# Shaping a nanobody against the PqqA binding protein

A tryptophan, the bulkiest of the amino acids, sits in a loop beside the helices that form most of this binding site. It belongs to the PqqA binding protein from Pseudomonadota, and our binder is a nanobody of 119 residues.

Target: MNSINDCQGELIPSIARHFRFQWEEAQQAYVLLYPEGMVKLNGSAGEILSCCNGSSTVDEIIDTLEKRYPEAGGLSGDIKEFLGVAHGKQWLQFD

Starting nanobody: QVQLQESGGGLVQAGGSLRLSCAASGTDFKFSDMGWYRQAPGKQREWVAGIDFQGSTEYADFVKGRFTISRDNAKNTVFLQMNSLKPEDTAVYYCNRDRDDDNYAPLPWGKGTQVTVSS

This is the structural model for those sequences.
Amino acid sequence: MNSINDCQGELIPSIARHFRFQWEEAQQAYVLLYPEGMVKLNGSAGEILSCCNGSSTVDEIIDTLEKRYPEAGGLSGDIKEFLGVAHGKQWLQFD
Amino acid sequence: QVQLQESGGGLVQAGGSLRLSCAASGTDFKFSDMGWYRQAPGKQREWVAGIDFQGSTEYADFVKGRFTISRDNAKNTVFLQMNSLKPEDTAVYYCNRDRDDDNYAPLPWGKGTQVTVSS
């Protein structure tokens, strides 16, 4: 069950150990590197993953991004949707 | 629930202009990359233009600098300015998430807005 409906606000996401999250100058995008290749991330995905540091809860990540984009009042759904998709793709681990 | 509503289409002479609008409800699309698509009768839906959440744009080759995608996050709206319209631009135009990157779940399609360009 890797849907957004399973993404609890108290969970703490981090990049799964087989991926390396970084900015890739040649791609002008954030990427996830793994031994067999690379995932190019769209800009909002990169922003969310930059907050997945293994210390912040989902709720804290939402708060951080809503403050960074202060017209936000509806980012919670978008962020949880992304985290659910990313979990299903095994990009993230949750504690 | 996310809903997309396209508007602004109509009948226009070749060489004319139209401005399409896409209103989103049920989501704050400040973090959504959005795109415009079109479908002519008997053809598959094709991508026209995209805009990322920070405003960076890209375009299909067939628009050749004639179309401009933009967004107004305060109004939760995406626009397509269409200039120098040709009869081959006749289609139903749709908005949705930008073309596939698999980073987000798909959105349901709206009903679209008809653009008809007479010669």
């Amino acid at each position: 069950m890797n849907s957004i409906n399973d993404c609890q606000g108290e969970l703490i996401p981090s990049i799964a150990r087989h991926f390396r999250f970084q900015w890739e100058e040649a791609q002008q995008a954030y990427v996830l590197l793994y031994p067999e290749g690379m995932v190019k991330l769209n800009g909002s995905a990169g922003e969310i993953l930059s907050c997945c540091n293994g210390s912040s809860t989902v709720d804290e990540i939402i708060d951080t991004l809503e403050k960074r984009y202060p017209e936000a009042g509806g980012l919670s759904g978008d962020i949880k949707e992304f985290l659910g998709v990313a979990h299903g793709k095994q990009w993230l681990q949750f504690d | 629930q996310v809903q997309l509503q396209e508007s602004g289409g109509g009948l226009v002479q070749a060489g004319g202009s139209l401005r399409l609008s896409c209103a989103a409800s049920g989501t704050d699309f400040k973090f959504s990359d959005m795109g415009w698509y079109r479908q002519a009768p008997g053809k598959q839906r094709e991508w026209v233009a995209g805009i990322d959440f920070q405003g960076s744009t890209e375009y299909a080759d067939f628009v050749k600098g004639r179309f401009t995608i933009s967004r107004d996050n305060a109004k939760n709206t995406v626009f397509l300015q269409m200039n120098s319209l040709k009869p081959e631009d006749t289609a139903v135009y749709y908005c949705n998430r930008d073309r596939d990157d698999d980073n987000y779940a798909p959105l349901p399609w709206g009903k679209g807005t008809q653009v008809t360009v007479s010669s």

Every structure and binding effect here comes from computation, not from the bench. Numbering runs sequentially along each chain rather than following an antibody scheme. A script picks replacements in the nanobody, and each variant is compared with the parent, the best design so far.

## K30F, F31I and Y104P

Problem: Which direction does predicted binding move with K30F, F31I and Y104P?

Solution: Downward, so the parent stays. In binding loop CDR1, K30 grazes target A72, while F31 lies against target S44, I48, Y69, L75, D78 and I79. In CDR3, Y104 hydrogen-bonds to target S44. The variant cannot be placed reliably, and no single replacement can be blamed.

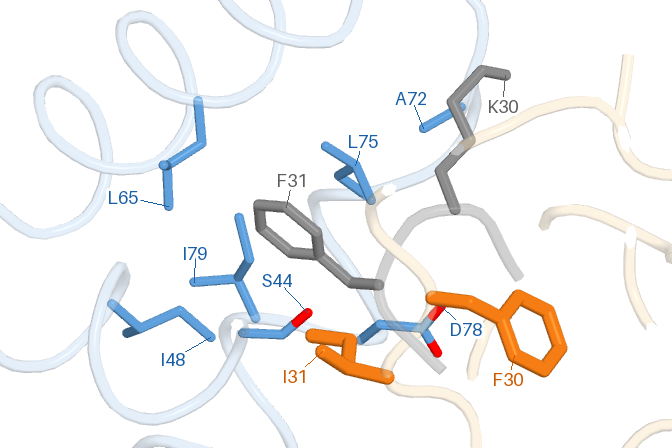
F31I and K30F near target S44, I48, A72 and L75, with old side chains gray, new ones orange and target residues blue. In every panel, a dashed line is a polar contact in that particular model; the description keeps to bonds found in a majority of the models.

## D28Q

Problem: Predict how D28Q shifts affinity for the target.

Solution: Upward; predicted affinity rises, and this becomes the parent. D28 in CDR1 only brushes target D78, and glutamine lightly touches both D78 and G74. Removing a negative charge beside another plausibly eases repulsion.

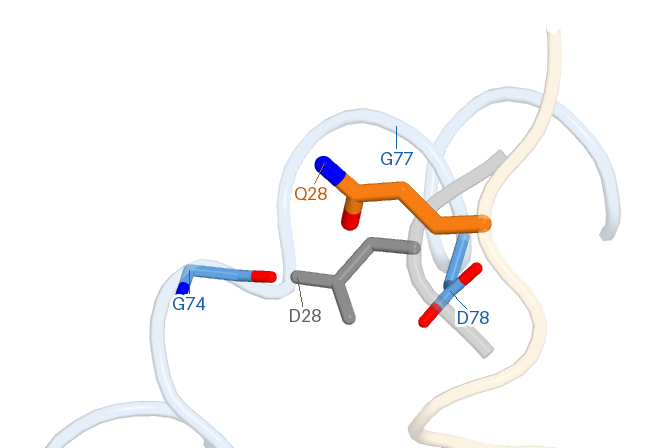
D28Q near target G74, G77 and D78, with the old binder laid onto the new pose.

## F31S

Problem: Is F31S neutral for predicted binding?

Solution: No, it is strongly detrimental and is dropped. The F31 ring covers a greasy patch including target I48, L65, L75 and I79. Serine is probably too small and polar to fill it, and no trustworthy pose emerges.

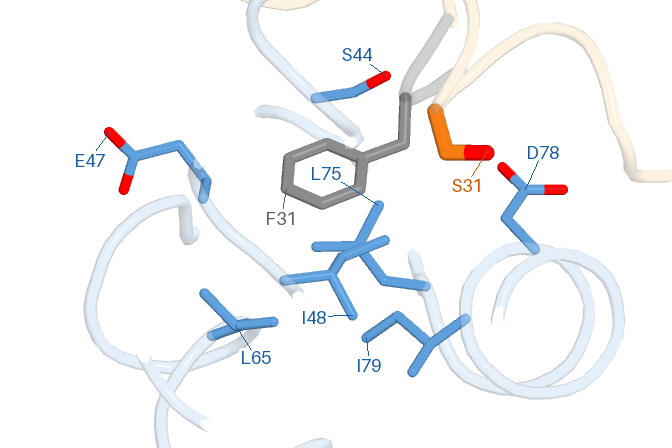
F31S near target I48, L65, L75 and I79.

## D101Y

Problem: Which way does modelled binding go with D101Y?

Solution: Downward, and the parent stays. D101 in CDR3 hydrogen-bonds to target N42. With tyrosine the complex becomes uncertain, perhaps because a large ring cannot reproduce the short carboxylate's geometry.

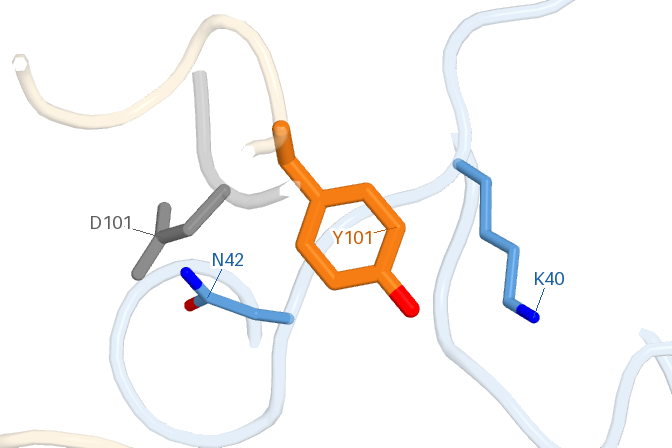
D101Y near target K40 and N42.

## F31M, D102P and N103P

Problem: Predict the effect of F31M, D102P and N103P on affinity.

Solution: Expected affinity rises, and all three carry forward. M31 keeps the backbone hydrogen bonds to target S44 and D78 and still rests on I48 and L75, though it covers less than the ring.

In CDR3, D102 only skims target K89, whereas P102 leans on target W91. P103 gives up asparagine's hydrogen bond to the target's N42 backbone and settles against F82, V85, A86, K89 and W91. Prolines may stiffen the loop while offering this largely nonpolar surface a matching face, but the credit is shared.

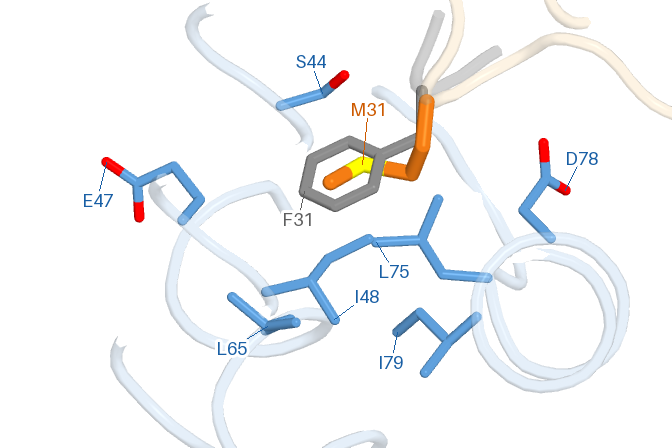
F31M near target S44, I48, L75 and D78.

## K30R, D33M and D100A

Problem: Do K30R, D33M and D100A leave computed binding unchanged?

Solution: No, they hurt badly and are discarded. In the parent, K30 hydrogen-bonds to target G74 and D78, D33 in CDR1 hydrogen-bonds to target N42, and D100 in CDR3 grazes N42. The variant has no dependable pose. Removing both acids near N42 may matter, but neither is isolated here.

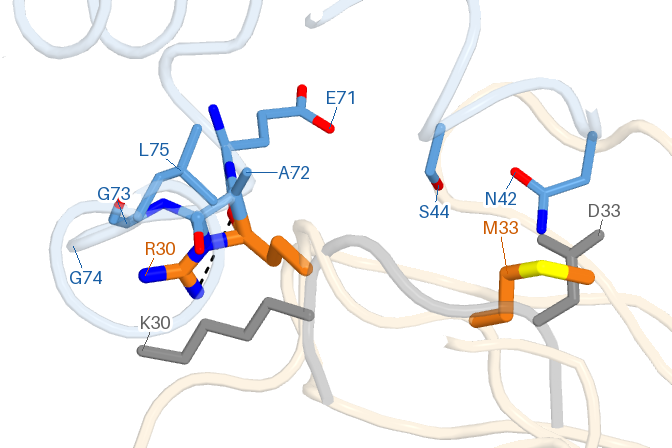
K30R and D33M near target N42, S44, G74 and L75.

## S32R, Y104W and A105P

Problem: Which direction does predicted binding take with S32R, Y104W and A105P?

Solution: Upward, giving a new parent. Y104 lies along target E81, F82 and V85. W104 instead packs against S44, I48, D78 and F82 and hydrogen-bonds to N42 and S44. Tryptophan's broad ring and polar NH seem suited to this mixed surface.

Neither S32 nor A105 makes steady contact, while R32 brushes target D78 and E81 and P105 rests on target V85. The set wins even though the salt bridge from binder R97 to target E81 disappears.

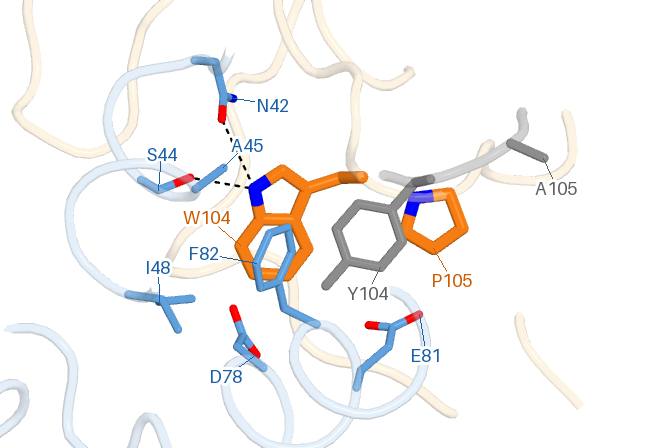
Y104W and A105P near target N42, S44, I48 and F82.

## F53G

Problem: Predict where F53G takes affinity.

Solution: Predicted affinity drops steeply, so F53 stays. This CDR2 ring lies across target G43, S44 and Y69. Glycine removes that surface and loosens the backbone, either of which could explain why the model no longer settles on a pose.

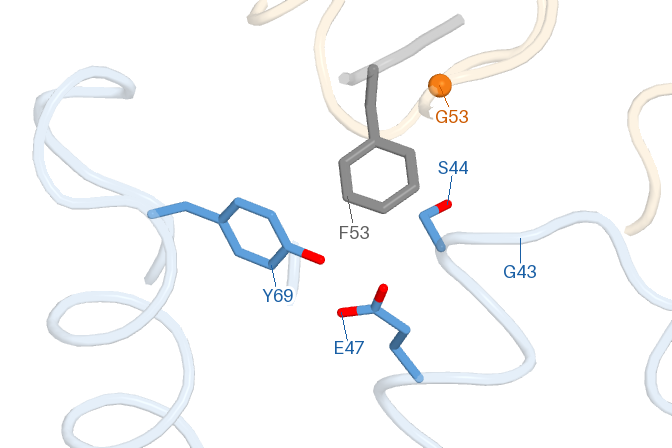
F53G near target G43, S44, E47 and Y69.

## M31F, D100H and P105E

Problem: Are M31F, D100H and P105E neutral for modelled binding?

Solution: No, they are very harmful, and the parent stands. M31 occupies the target's I48, L75 and I79 patch, D100's backbone bonds to target N42, and P105 touches target V85. The variant's placement is unreliable. Phenylalanine fits position 31 in earlier parents, so any trouble it causes would depend on its new neighbours. Glutamate beside nonpolar V85 is another suspect.

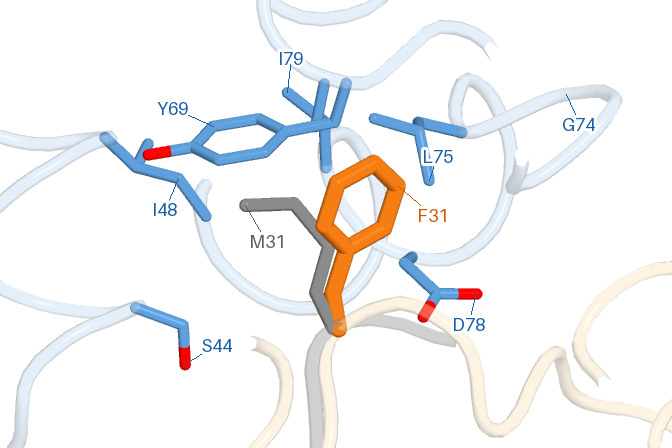
M31F near target I48, L75 and I79, with the variant laid onto the earlier design's pose.

## R99K

Problem: Which way does R99K move computed binding?

Solution: Upward, and K99 is kept. Neither side chain at this CDR3 position steadily touches the target, and both are positive. The contacts do not explain the gain.

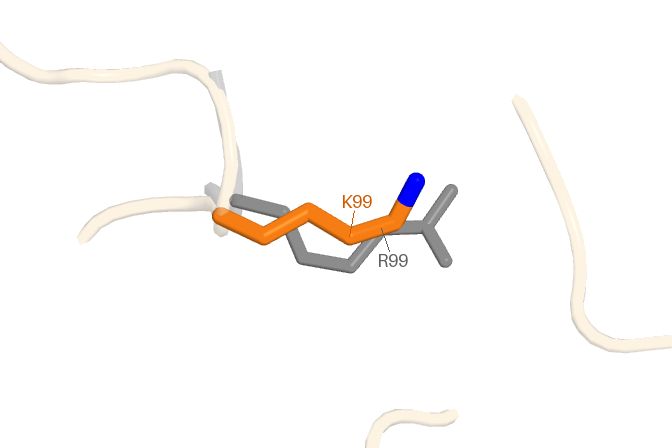
R99K, with no target residue close enough to draw.

## D33L

Problem: Predict the shift in affinity with D33L.

Solution: Expected affinity falls sharply, so D33 remains. Leucine still touches target N42 but cannot make aspartate's hydrogen bond. Binder W104 also loses its bond to N42 and its packing on target S44. New backbone bonds from binder D100 and P102 to N42 apparently do not compensate. Aspartate may help organize this polar corner.

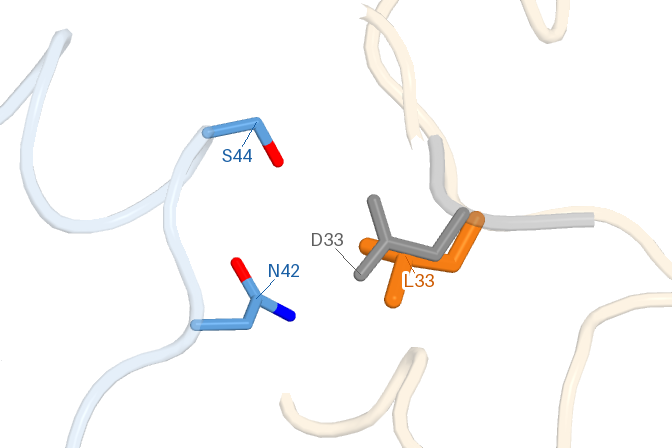
D33L near target N42 and S44.

## D101G

Problem: Is D101G neutral as far as predicted binding goes?

Solution: No, it is severely detrimental and is rejected. D101 now bonds to target N42 through its backbone, which glycine could also do, yet no convincing pose results. Since tyrosine fares poorly here too, aspartate may help hold the loop's shape.

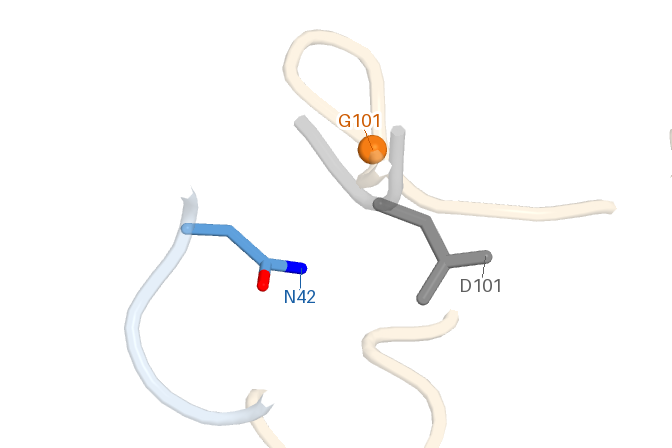
D101G near target N42.

## M31Q, F53Q and W104V

Problem: Which direction does modelled binding move with M31Q, F53Q and W104V?

Solution: Far downward, leaving the parent in place. Glutamines replace the nonpolar groups facing target I48 and Y69, and valine lacks both tryptophan's reach and its side-chain hydrogen bonding. Any of these could account for the uncertain complex.

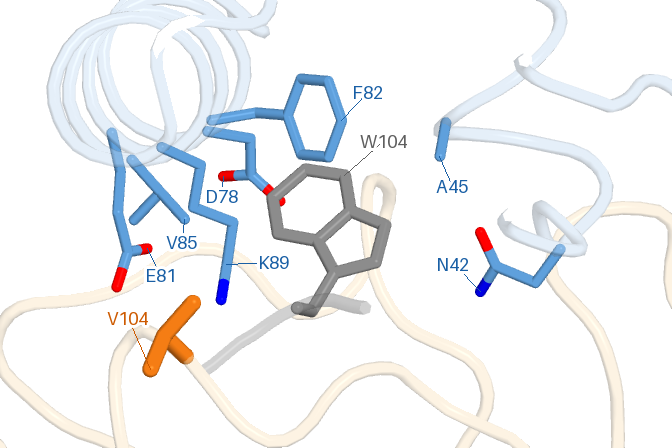
W104V near target N42, D78 and F82, with the variant laid onto the earlier design's pose.

## F29L, K30N and Q54K

Problem: Predict how affinity responds to F29L, K30N and Q54K.

Solution: Computed affinity rises, and this is the new parent. L29 grazes target D78 as F29 does, and K54 in CDR2 rests on target Y69 like Q54. N30 gives up lysine's packing on target A72 and L75, keeps its bonds to A72 and D78, and adds one to the G74 backbone.

Binder Q28 now bonds to target G74 and D78, and framework N73 to target A72. Amides suit exposed backbone, so this network may explain the joint gain.

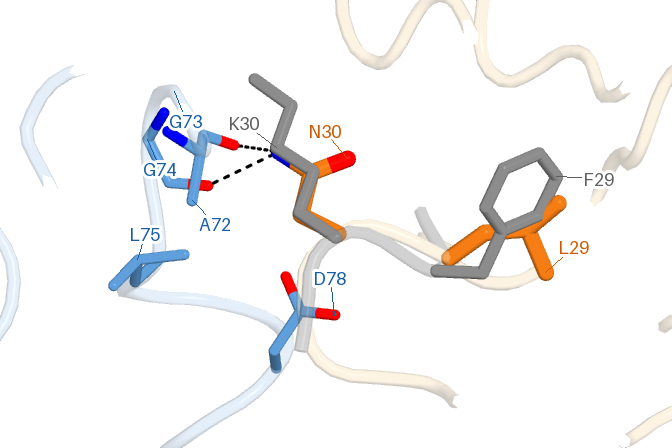
K30N and F29L near target A72, G74, L75 and D78.

## M31F, F53L and W104F

Problem: Is predicted binding indifferent to M31F, F53L and W104F?

Solution: No, it suffers greatly, and the parent stays. All three remain hydrophobic, yet the model cannot dock the variant with confidence. Phenylalanine lacks the NH that W104 can offer near target N42 and S44, and leucine offers target Y69 no ring. Shape probably matters alongside greasiness.

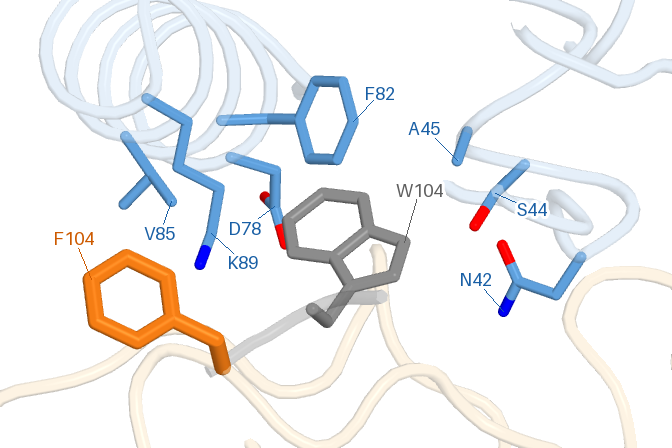
W104F near target N42, S44 and F82, with the variant laid onto the earlier design's pose.

## L29F, M31F and W104L

Problem: Where does modelled binding go with L29F, M31F and W104L?

Solution: Steeply down, so none is kept. L29 only skims target D78, whereas M31 and W104 both press on target S44, I48 and D78. The variant's pose is unresolved. Disturbing that pair is a likely cause, though their effects cannot be separated.

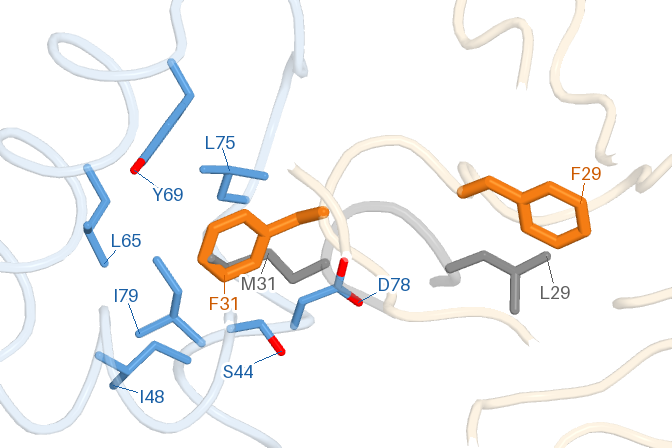
M31F and L29F near target I48, L75, D78 and I79.

## What this target wants

The best design is the parent formed by F29L, K30N and Q54K. It has a confidently modelled interface and is predicted to bind far better than the start.

Final nanobody: QVQLQESGGGLVQAGGSLRLSCAASGTQLNMRDMGWYRQAPGKQREWVAGIDFKGSTEYADFVKGRFTISRDNAKNTVFLQMNSLKPEDTAVYYCNRDKDDPPWPPLPWGKGTQVTVSS

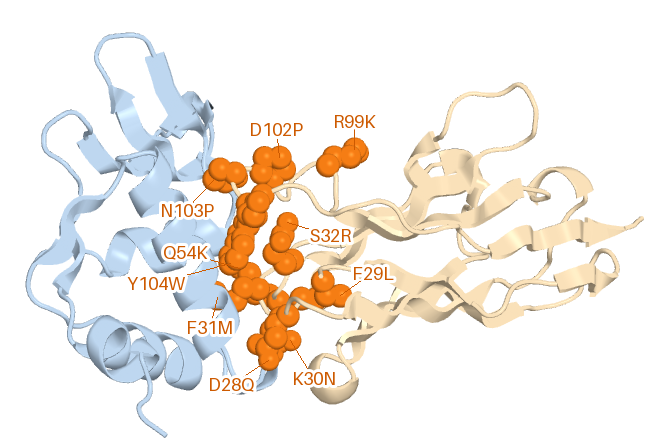
The final complex, with the target pale blue, the binder pale orange and side chains that differ from the start as orange spheres.

The predictions favor a nonpolar core: methionine at binder position 31 against target I48, L75 and I79, phenylalanine at 53 over G43 and Y69, and tryptophan at 104 between S44 and F82. Prolines at 103 and 105 cover target W91 and V85. Of these, M31, W104 and the prolines arrive in groups, so their individual worth is uncertain.

Around that core, the predictions favor amides at binder positions 28 and 30, facing target A72, G74 and D78, and aspartates at 33 and 101 near target N42. They argue against an acid at 28, tiny side chains at 31 or 53, leucine at 33, and glycine or tyrosine at 101. Every variant that trades away W104 also fares much worse, though always with other replacements alongside.